# Fitting a nanobody to the antitoxin RelB

The site on the bacterial addiction module antitoxin RelB posed a problem of mixed chemistry. Nonpolar side chains lay among lysines and arginines, across helix, strand and loop, so a nanobody had to cover oily surface while leaving charges paired or solvated. All effects described here were calculated at the interfaces of predicted structures, and none was measured.

Target sequence: MSFTISYHETVVKQDIPKLSKSDREQIRHAIETKLTESPEVFGKPLRRSLKGYRKLRVGDYRVIFRIEGSIVKILVIQHRSVVYKKTDQRLAA

Starting nanobody: QVQLVESGGGLVQPGGSLRLSCAASGFGSLDFFPSYMGWFRQAPGQGLEAVAAIFIFDGNTYYADSVKGRFTISRDNSKNTLYLQMNSLRAEDTAVYYCAALAGGWSGNPEEFDYWGQGTLVTVSS

Backbone model:
């Protein structure tokens, strides 16, 4: 089953512009190869306040997303050191 | 596939003006949308120089010191078109001008830009 990728507006305007060329190429490749085909296999379910979201690890970066039907909605792309704080901030808004 | 197409180059006398245009197209659903677009130039026997750039989401601009006050970068979001208005042209502005787009962070290094046009020649000569 093939999934459509949808990027949240703040990912487009804030997260992606901070990525180096090497990191964004790795992340785009991982999203393309893992989340379009098997997001439930490659995405680790998150718990507690983040229940319903999943995490994909790409090097030092984390991609936070949720699956809604045949759509993978990307909410956060951030460095592991700040990803949960950014996710909490983005969900509180 | 992503394409950048420049137009507006030509021959002009010193003190003259030209307006360069760059039409961007072909972004697919998996492509990261550009965060920066910019103009670069290369004079014969010289390296590539950043002329002007714009951060698409807030409109912040960068200009090389050599063009400040003479060149203006702008963008028409509805047409996905980038412009460079070049006024008070000088012989040293003679170069091939390239449009480029970057879907990510920029540290000031031209090598970070992902997409490049074929270039348009600007000649400033008496």
């Amino acid at each position: 089953m093939s999934f459509t990728i949808s990027y949240h507006e703040t990912v487009v305007k804030q997260d992606i512009p901070k990525l180096s060329k090497s990191d964004r190429e790795q992340i785009r490749h991982a999203i393309e190869t893992k989340l379009t085909e098997s997001p439930e296999v490659f995405g680790k379910p998150l718990r507690r306040s983040l229940k319903g979201y999943r995490k994909l690890r790409v090097g030092d970066y984390r991609v936070i997303f949720r699956i809604e039907g045949s759509i993978v909605k990307i909410l956060v792309i951030q460095h592991r050191s700040v990803v949960y704080k950014k996710t909490d901030q983005r969900l509180a808004a | 596939q992503v394409q950048l197409v420049e137009s507006g180059g030509g021959l002009v006398q010193p003190g003259g003006s030209l307006r360069l245009s760059c039409a961007a197209s072909g972004f697919g659903s998996l492509d990261f949308f550009p965060s920066y677009m910019g103009w670069f130039r290369q004079a014969p026997g010289q390296g590539l120089e950043a002329v002007a750039a714009i951060f698409i989401f807030d409109g912040n601009t960068y200009y090389a010191d050599s063009v400040k006050g003479r060149f203006t970068i702008s963008r028409d979001n509805s047409k996905n078109t980038l412009y460079l208005q070049m006024n008070s042209l000088r012989a040293e502005d003679t170069a091939v001008y390239y449009c480029a787009a970057l879907a990510g962070g920029w540290s000031g290094n031209p090598e970070e830009f992902d997409y490049w046009g074929q270039g348009t020649l600007v000649t400033v000569s008496s």

Numbering runs sequentially along each chain, without an antibody scheme. The starting nanobody, the first running best, had no reliably predicted position on RelB.

## F32L

The F32L form of the binder was predicted to grip the target less tightly. The mutation replaced an aromatic ring in CDR1 with a smaller, branched side chain. Neither version could be placed reliably, so contacts could not explain the loss.

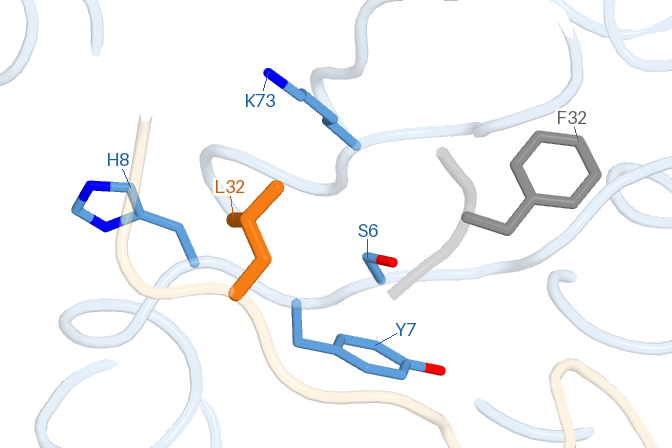
F32L near target S6, Y7, H8 and K73, with the old binder laid onto the new pose, the old side chain gray, the new one orange and target residues blue. Here and below, any dashes link polar atoms that lie close in one sampled model; the discussion ignores those that don't recur across predictions.

## G105S

G105S was flagged for a predicted affinity gain. The complex now had a defined arrangement, in which CDR3's S105 formed backbone-to-backbone hydrogen bonds with target P17 and L19, rested against K18 and also hydrogen-bonded to the L19 backbone, apparently through its hydroxyl. Serine, less flexible than glycine, may have steadied the loop. This mutant became the running best.

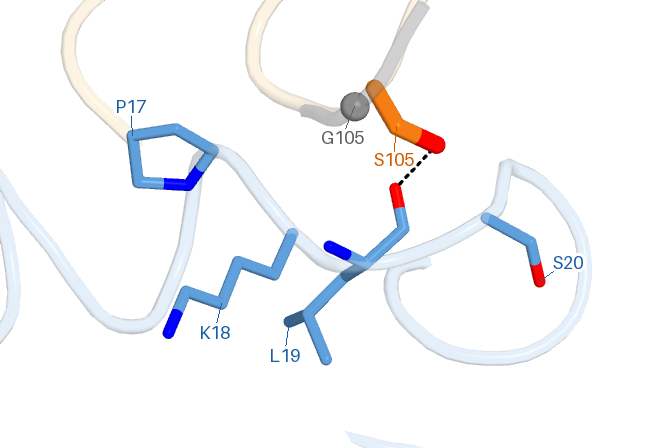
G105S beside target P17, K18, L19 and S20.

## L30V

With L30V, the binder was expected to bind worse. L30 in CDR1 had lain against target I5 and E32, whereas the shorter valine found no lasting partner and the binder sat differently. That shift made it hard to blame side-chain size alone.

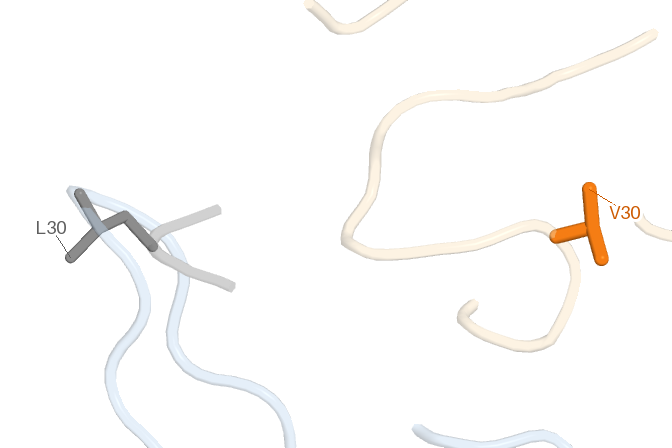
L30V, with the old binder laid onto the new pose and no target residue close enough to draw.

## L30F

When L30F was applied, modelled contact with the target weakened greatly. Leucine's fit against target I5 and E32 gave way to a complex with no dependable arrangement. A rigid ring may have been too bulky there.

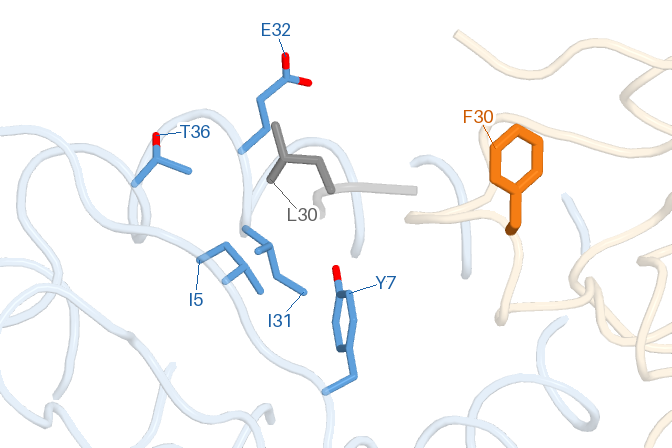
L30F laid onto the earlier pose, near target I5, Y7, I31 and E32.

## G28T

The G28T form was predicted to grip more tightly. Neither residue touched RelB steadily, but its CDR1 neighbours gained contacts: S29 hydrogen-bonded to the backbone of target I5, the L30 backbone bonded to target Y7, and D31 formed a salt bridge with target R28. Threonine probably acted indirectly, by restricting the loop's shape. G28T joined G105S in the running best.

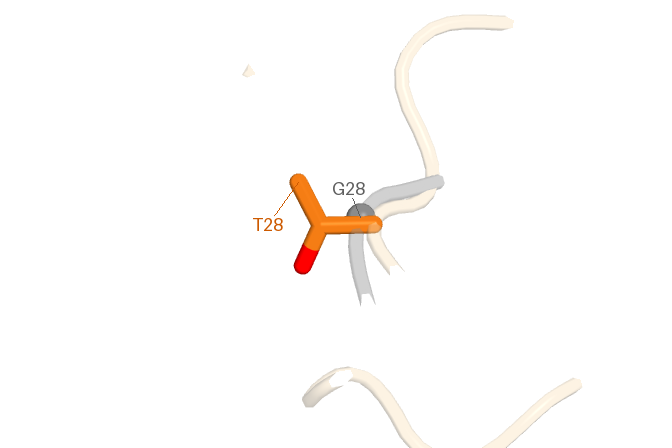
G28T, with no target residue close enough to draw.

## S29Y

S29Y drew a flag for a predicted affinity loss. Tyrosine lay against target T4 and I5 but gave up serine's hydrogen bond to the I5 backbone. Binder L30 lost its hold on target I5 and Y7, and binder D31 lost its salt bridge. The larger surface apparently could not repay this disruption.

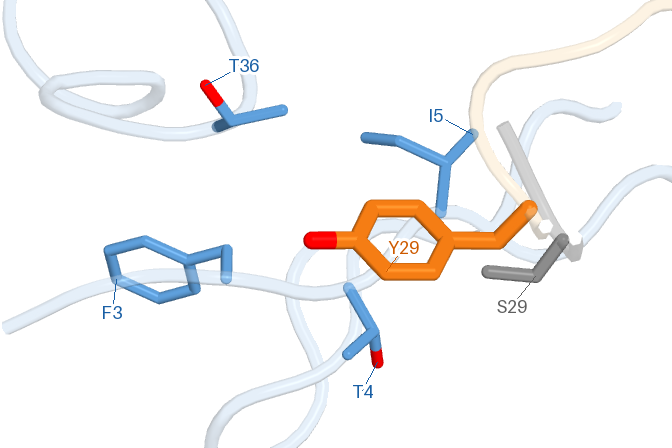
S29Y beside target F3, T4, I5 and T36.

## F32V+E111Q

With F32V+E111Q, binding was expected to be far worse. Binder F32 had nestled among target Y7, I16, R24 and R28, and the backbone of CDR3's E111 had bonded to target K21. The mutant could not be placed reliably. Losing the ring was a plausible cause, but neither mutation was tested alone.

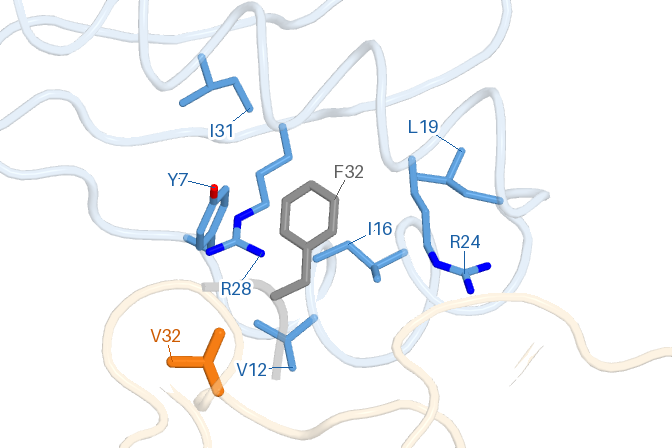
F32V laid onto the earlier pose, among target Y7, I16, R24 and R28.

## S35I

Under S35I, modelled binding weakened sharply. Binder S35 had sat against target P17, and with isoleucine no trustworthy arrangement emerged. Although proline offers a nonpolar surface, the gap beside it may have been too narrow for a larger, branched group.

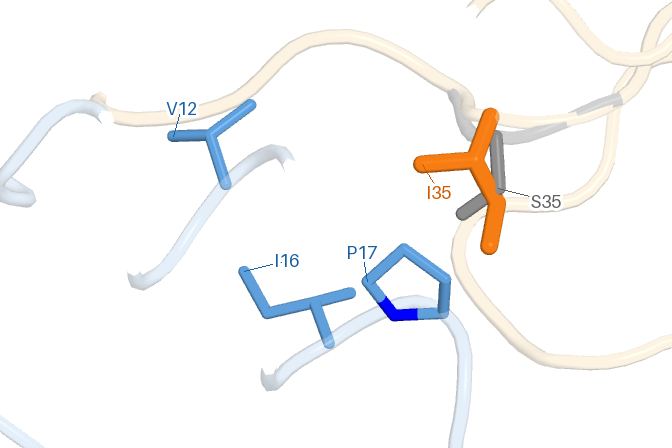
S35I laid onto the earlier pose, near target V12, I16 and P17.

## G104Y

The G104Y form was predicted to grip far less tightly. G104 in CDR3 had only grazed target I16, P17, L19 and R24, yet tyrosine left the binder's position uncertain. Glycine's lack of a side chain probably let the loop approach closely.

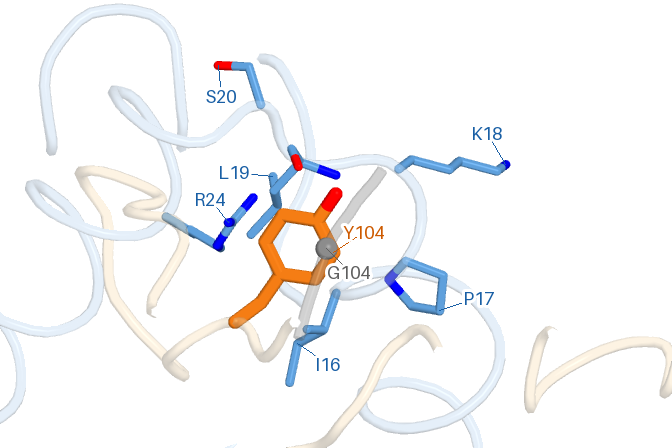
G104Y laid onto the earlier pose, near target I16, P17, L19 and R24.

## S35M+G104L

S35M+G104L was flagged for a large predicted affinity loss. Both small binder residues had bordered target P17, and enlarging them left no reliable complex. Their effects could not be separated, though crowding would agree with S35I and G104Y.

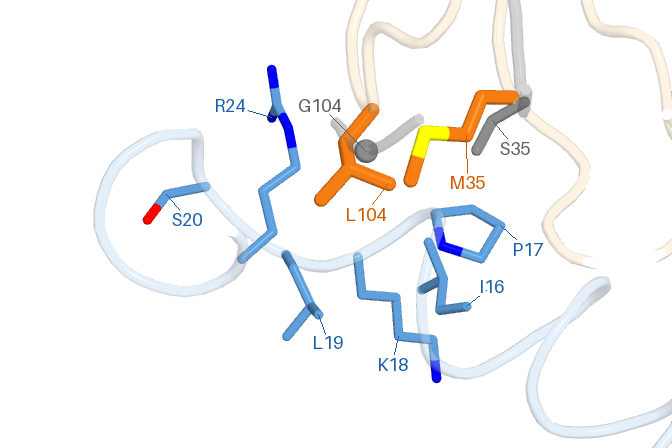
S35M+G104L laid onto the earlier pose, near target I16, P17, L19 and R24.

## F32L

With F32L made in the current running best, binding was expected to be far worse. Leucine still reached target Y7, I16, R24 and R28, and binder D114 gained a salt bridge to target K21. However, hydrogen bonds from binder S29, L30 and E111 to target I5, Y7 and K21, respectively, disappeared. The ring's shape may have helped seat both loops.

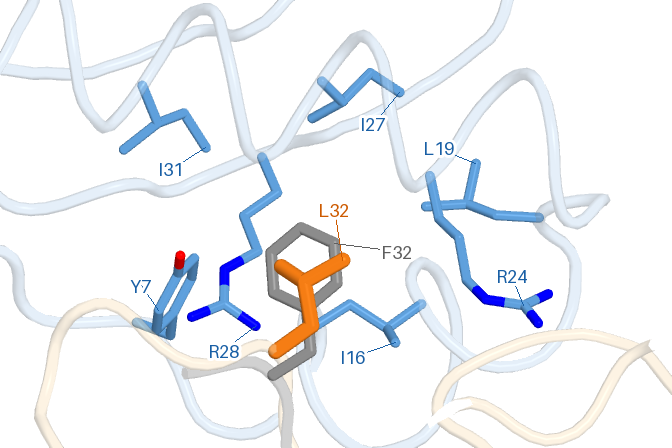
F32L among target Y7, I16, R24 and R28.

## D114E

When D114E was applied, computed binding weakened greatly. Glutamate kept the salt bridge from CDR3 to target R24, but the hydrogen bonds of binder S29, L30 and E111 were lost. With charge unchanged, the extra methylene may have shifted the binder as it maintained the ion pair.

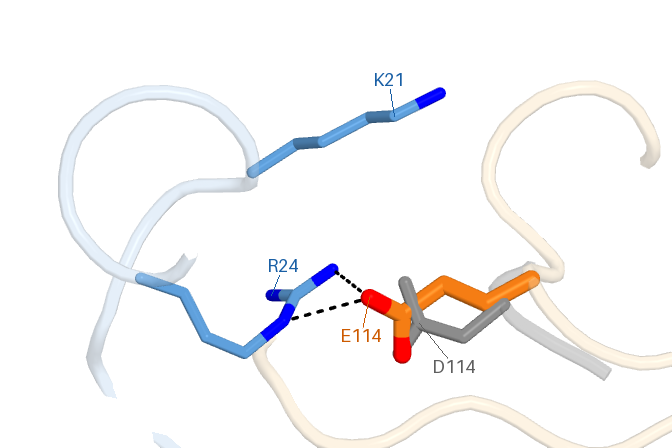
D114E beside target K21 and R24.

## A103G

The A103G form was predicted to hold the target less tightly. Alanine's backbone had hydrogen-bonded to target R24, whereas glycine merely brushed I16 and R24. Binder L102 gained contact with target R24, and binder D114 paired with target K21, but binder S29, L30 and E111 again lost their hydrogen bonds. A looser CDR3 was a possible cause.

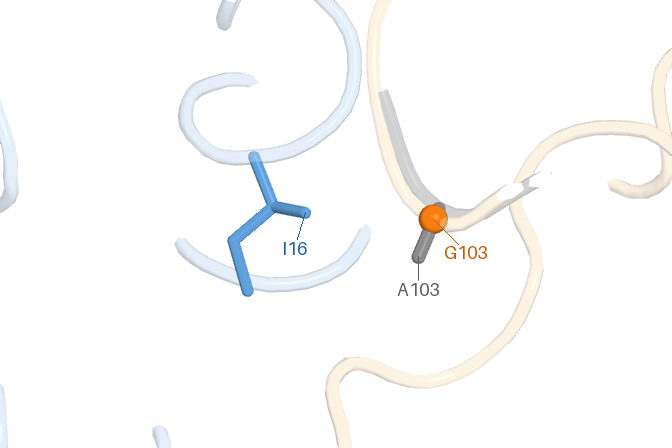
A103G beside target I16.

## F32G

F32G raised a flag for a large predicted affinity loss. It removed the whole side chain that had lain among target Y7, I16, R24 and R28, and the binder no longer had a dependable position. This supported a role for the ring as a hydrophobic anchor.

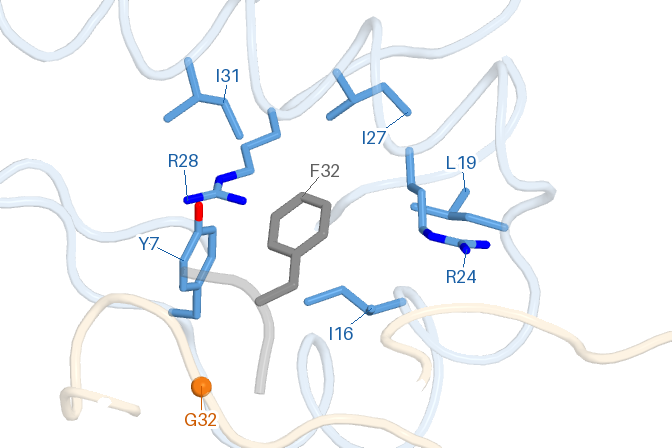
F32G laid onto the earlier pose, among target Y7, I16, R24 and R28.

## F113Q

With F113Q, the binder was expected to bind far worse. F113 in CDR3 had only skimmed target K21, and glutamine gained a backbone hydrogen bond to it. Elsewhere, binder S29, F57 and S105 lost contacts with target I5, P17 and K18, respectively. Phenylalanine may have supported the binder's own loop structure.

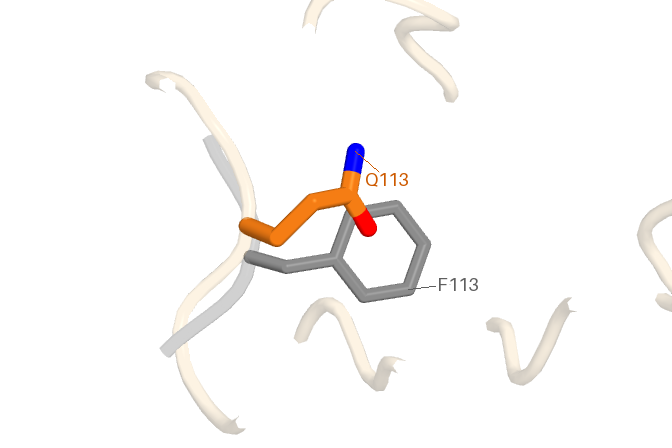
F113Q, with no target residue close enough to draw.

## L30V

When L30V was applied to the current running best, modelled binding strengthened. Valine kept the backbone hydrogen bond to target Y7 and contact with target E32. It gave up target I5, but binder S29 settled against that residue and binder F32 reached target I31.

The earlier, unfavourable L30V mutant differed only in lacking G28T, which suggested that valine needed an already organised CDR1. L30V was carried forward.

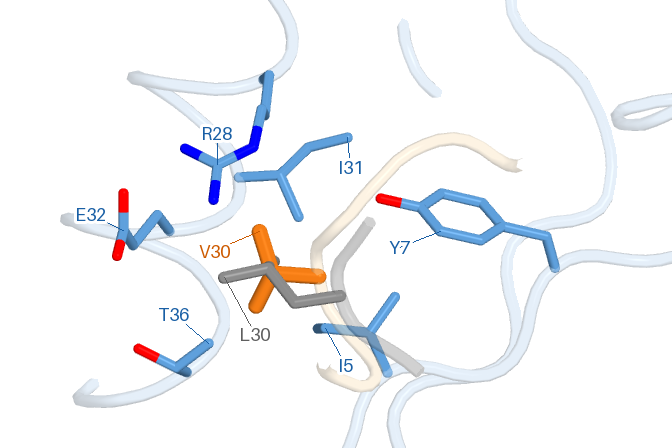
L30V near target I5, Y7, R28, I31 and E32.

## S29Q+F32L

The S29Q+F32L form was predicted to grip far less tightly. Glutamine traded serine's contacts with target I5 for contact with T4, while leucine kept target Y7, I16 and R24 but lost R28 and I31. Binder E111 also lost its hydrogen bond. F32L had been harmful in other backgrounds, but each mutation's share here was unresolved.

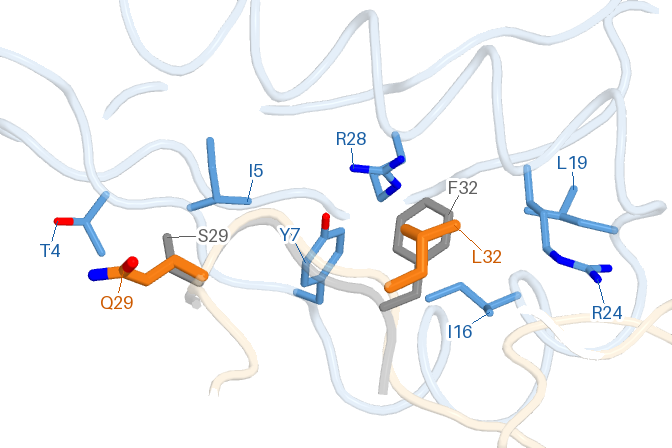
S29Q+F32L near target T4, I5, Y7, I16, R24 and R28.

## F33P+F57Y

F33P+F57Y was flagged for a predicted affinity gain. In CDR1, proline retained phenylalanine's contact with target V12 and added Y7. In CDR2, tyrosine kept target V12 and K13 but released P17. Binder F32 now reached target I77, and binder D114 no longer lay near the like charge of target E25. Proline may have stiffened CDR1, though neither mutation could be credited alone. Both were kept.

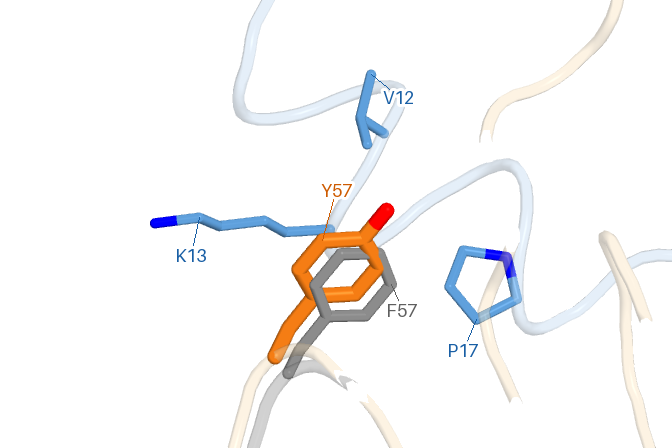
F57Y beside target V12, K13 and P17.

## What RelB asked of a binder

The best design overall carried G28T+L30V+F33P+F57Y+G105S. It was predicted to bind far better than the start, through a confidently modelled interface.

Final sequence: QVQLVESGGGLVQPGGSLRLSCAASGFTSVDFPPSYMGWFRQAPGQGLEAVAAIFIYDGNTYYADSVKGRFTISRDNSKNTLYLQMNSLRAEDTAVYYCAALAGSWSGNPEEFDYWGQGTLVTVSS

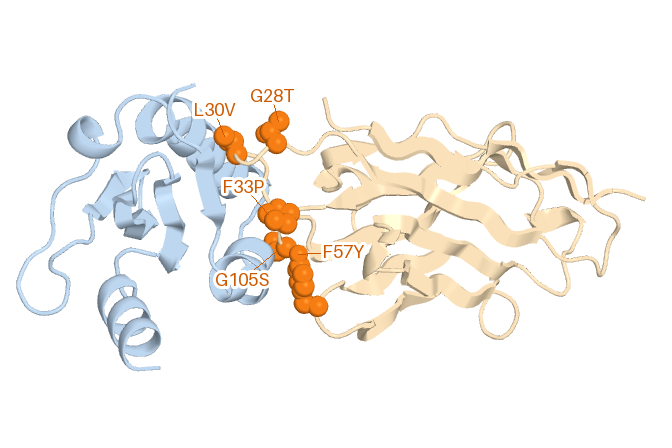
The final complex, with the target pale blue, the binder pale orange and side chains that differ from the start as orange spheres.

The predictions favoured phenylalanine at binder position 32, enclosed by target Y7, I16, L19, R24, I27, R28, I31 and I77. Around it, they favoured a small hydrogen-bonding serine at 29, an aspartate at 31 facing target R28, and valine at 30 once threonine occupied 28. Binder P33 and Y57, favoured as a pair, covered target V12, while binder S35 and F55 met target P17.

In CDR3, the favoured design used S105 to bond with the target backbone at P17 and L19. The backbones of binder A103, E111 and E112 engaged target R24 or K21, and the short acid D114 paired with target R24.

The predictions disfavoured bulk at binder positions 29, 30, 35 and 104, smaller residues at 32, glycine at 103, glutamine at 113 and a longer acid at 114. They rewarded close fit and an intact hydrogen-bond network over added side-chain surface.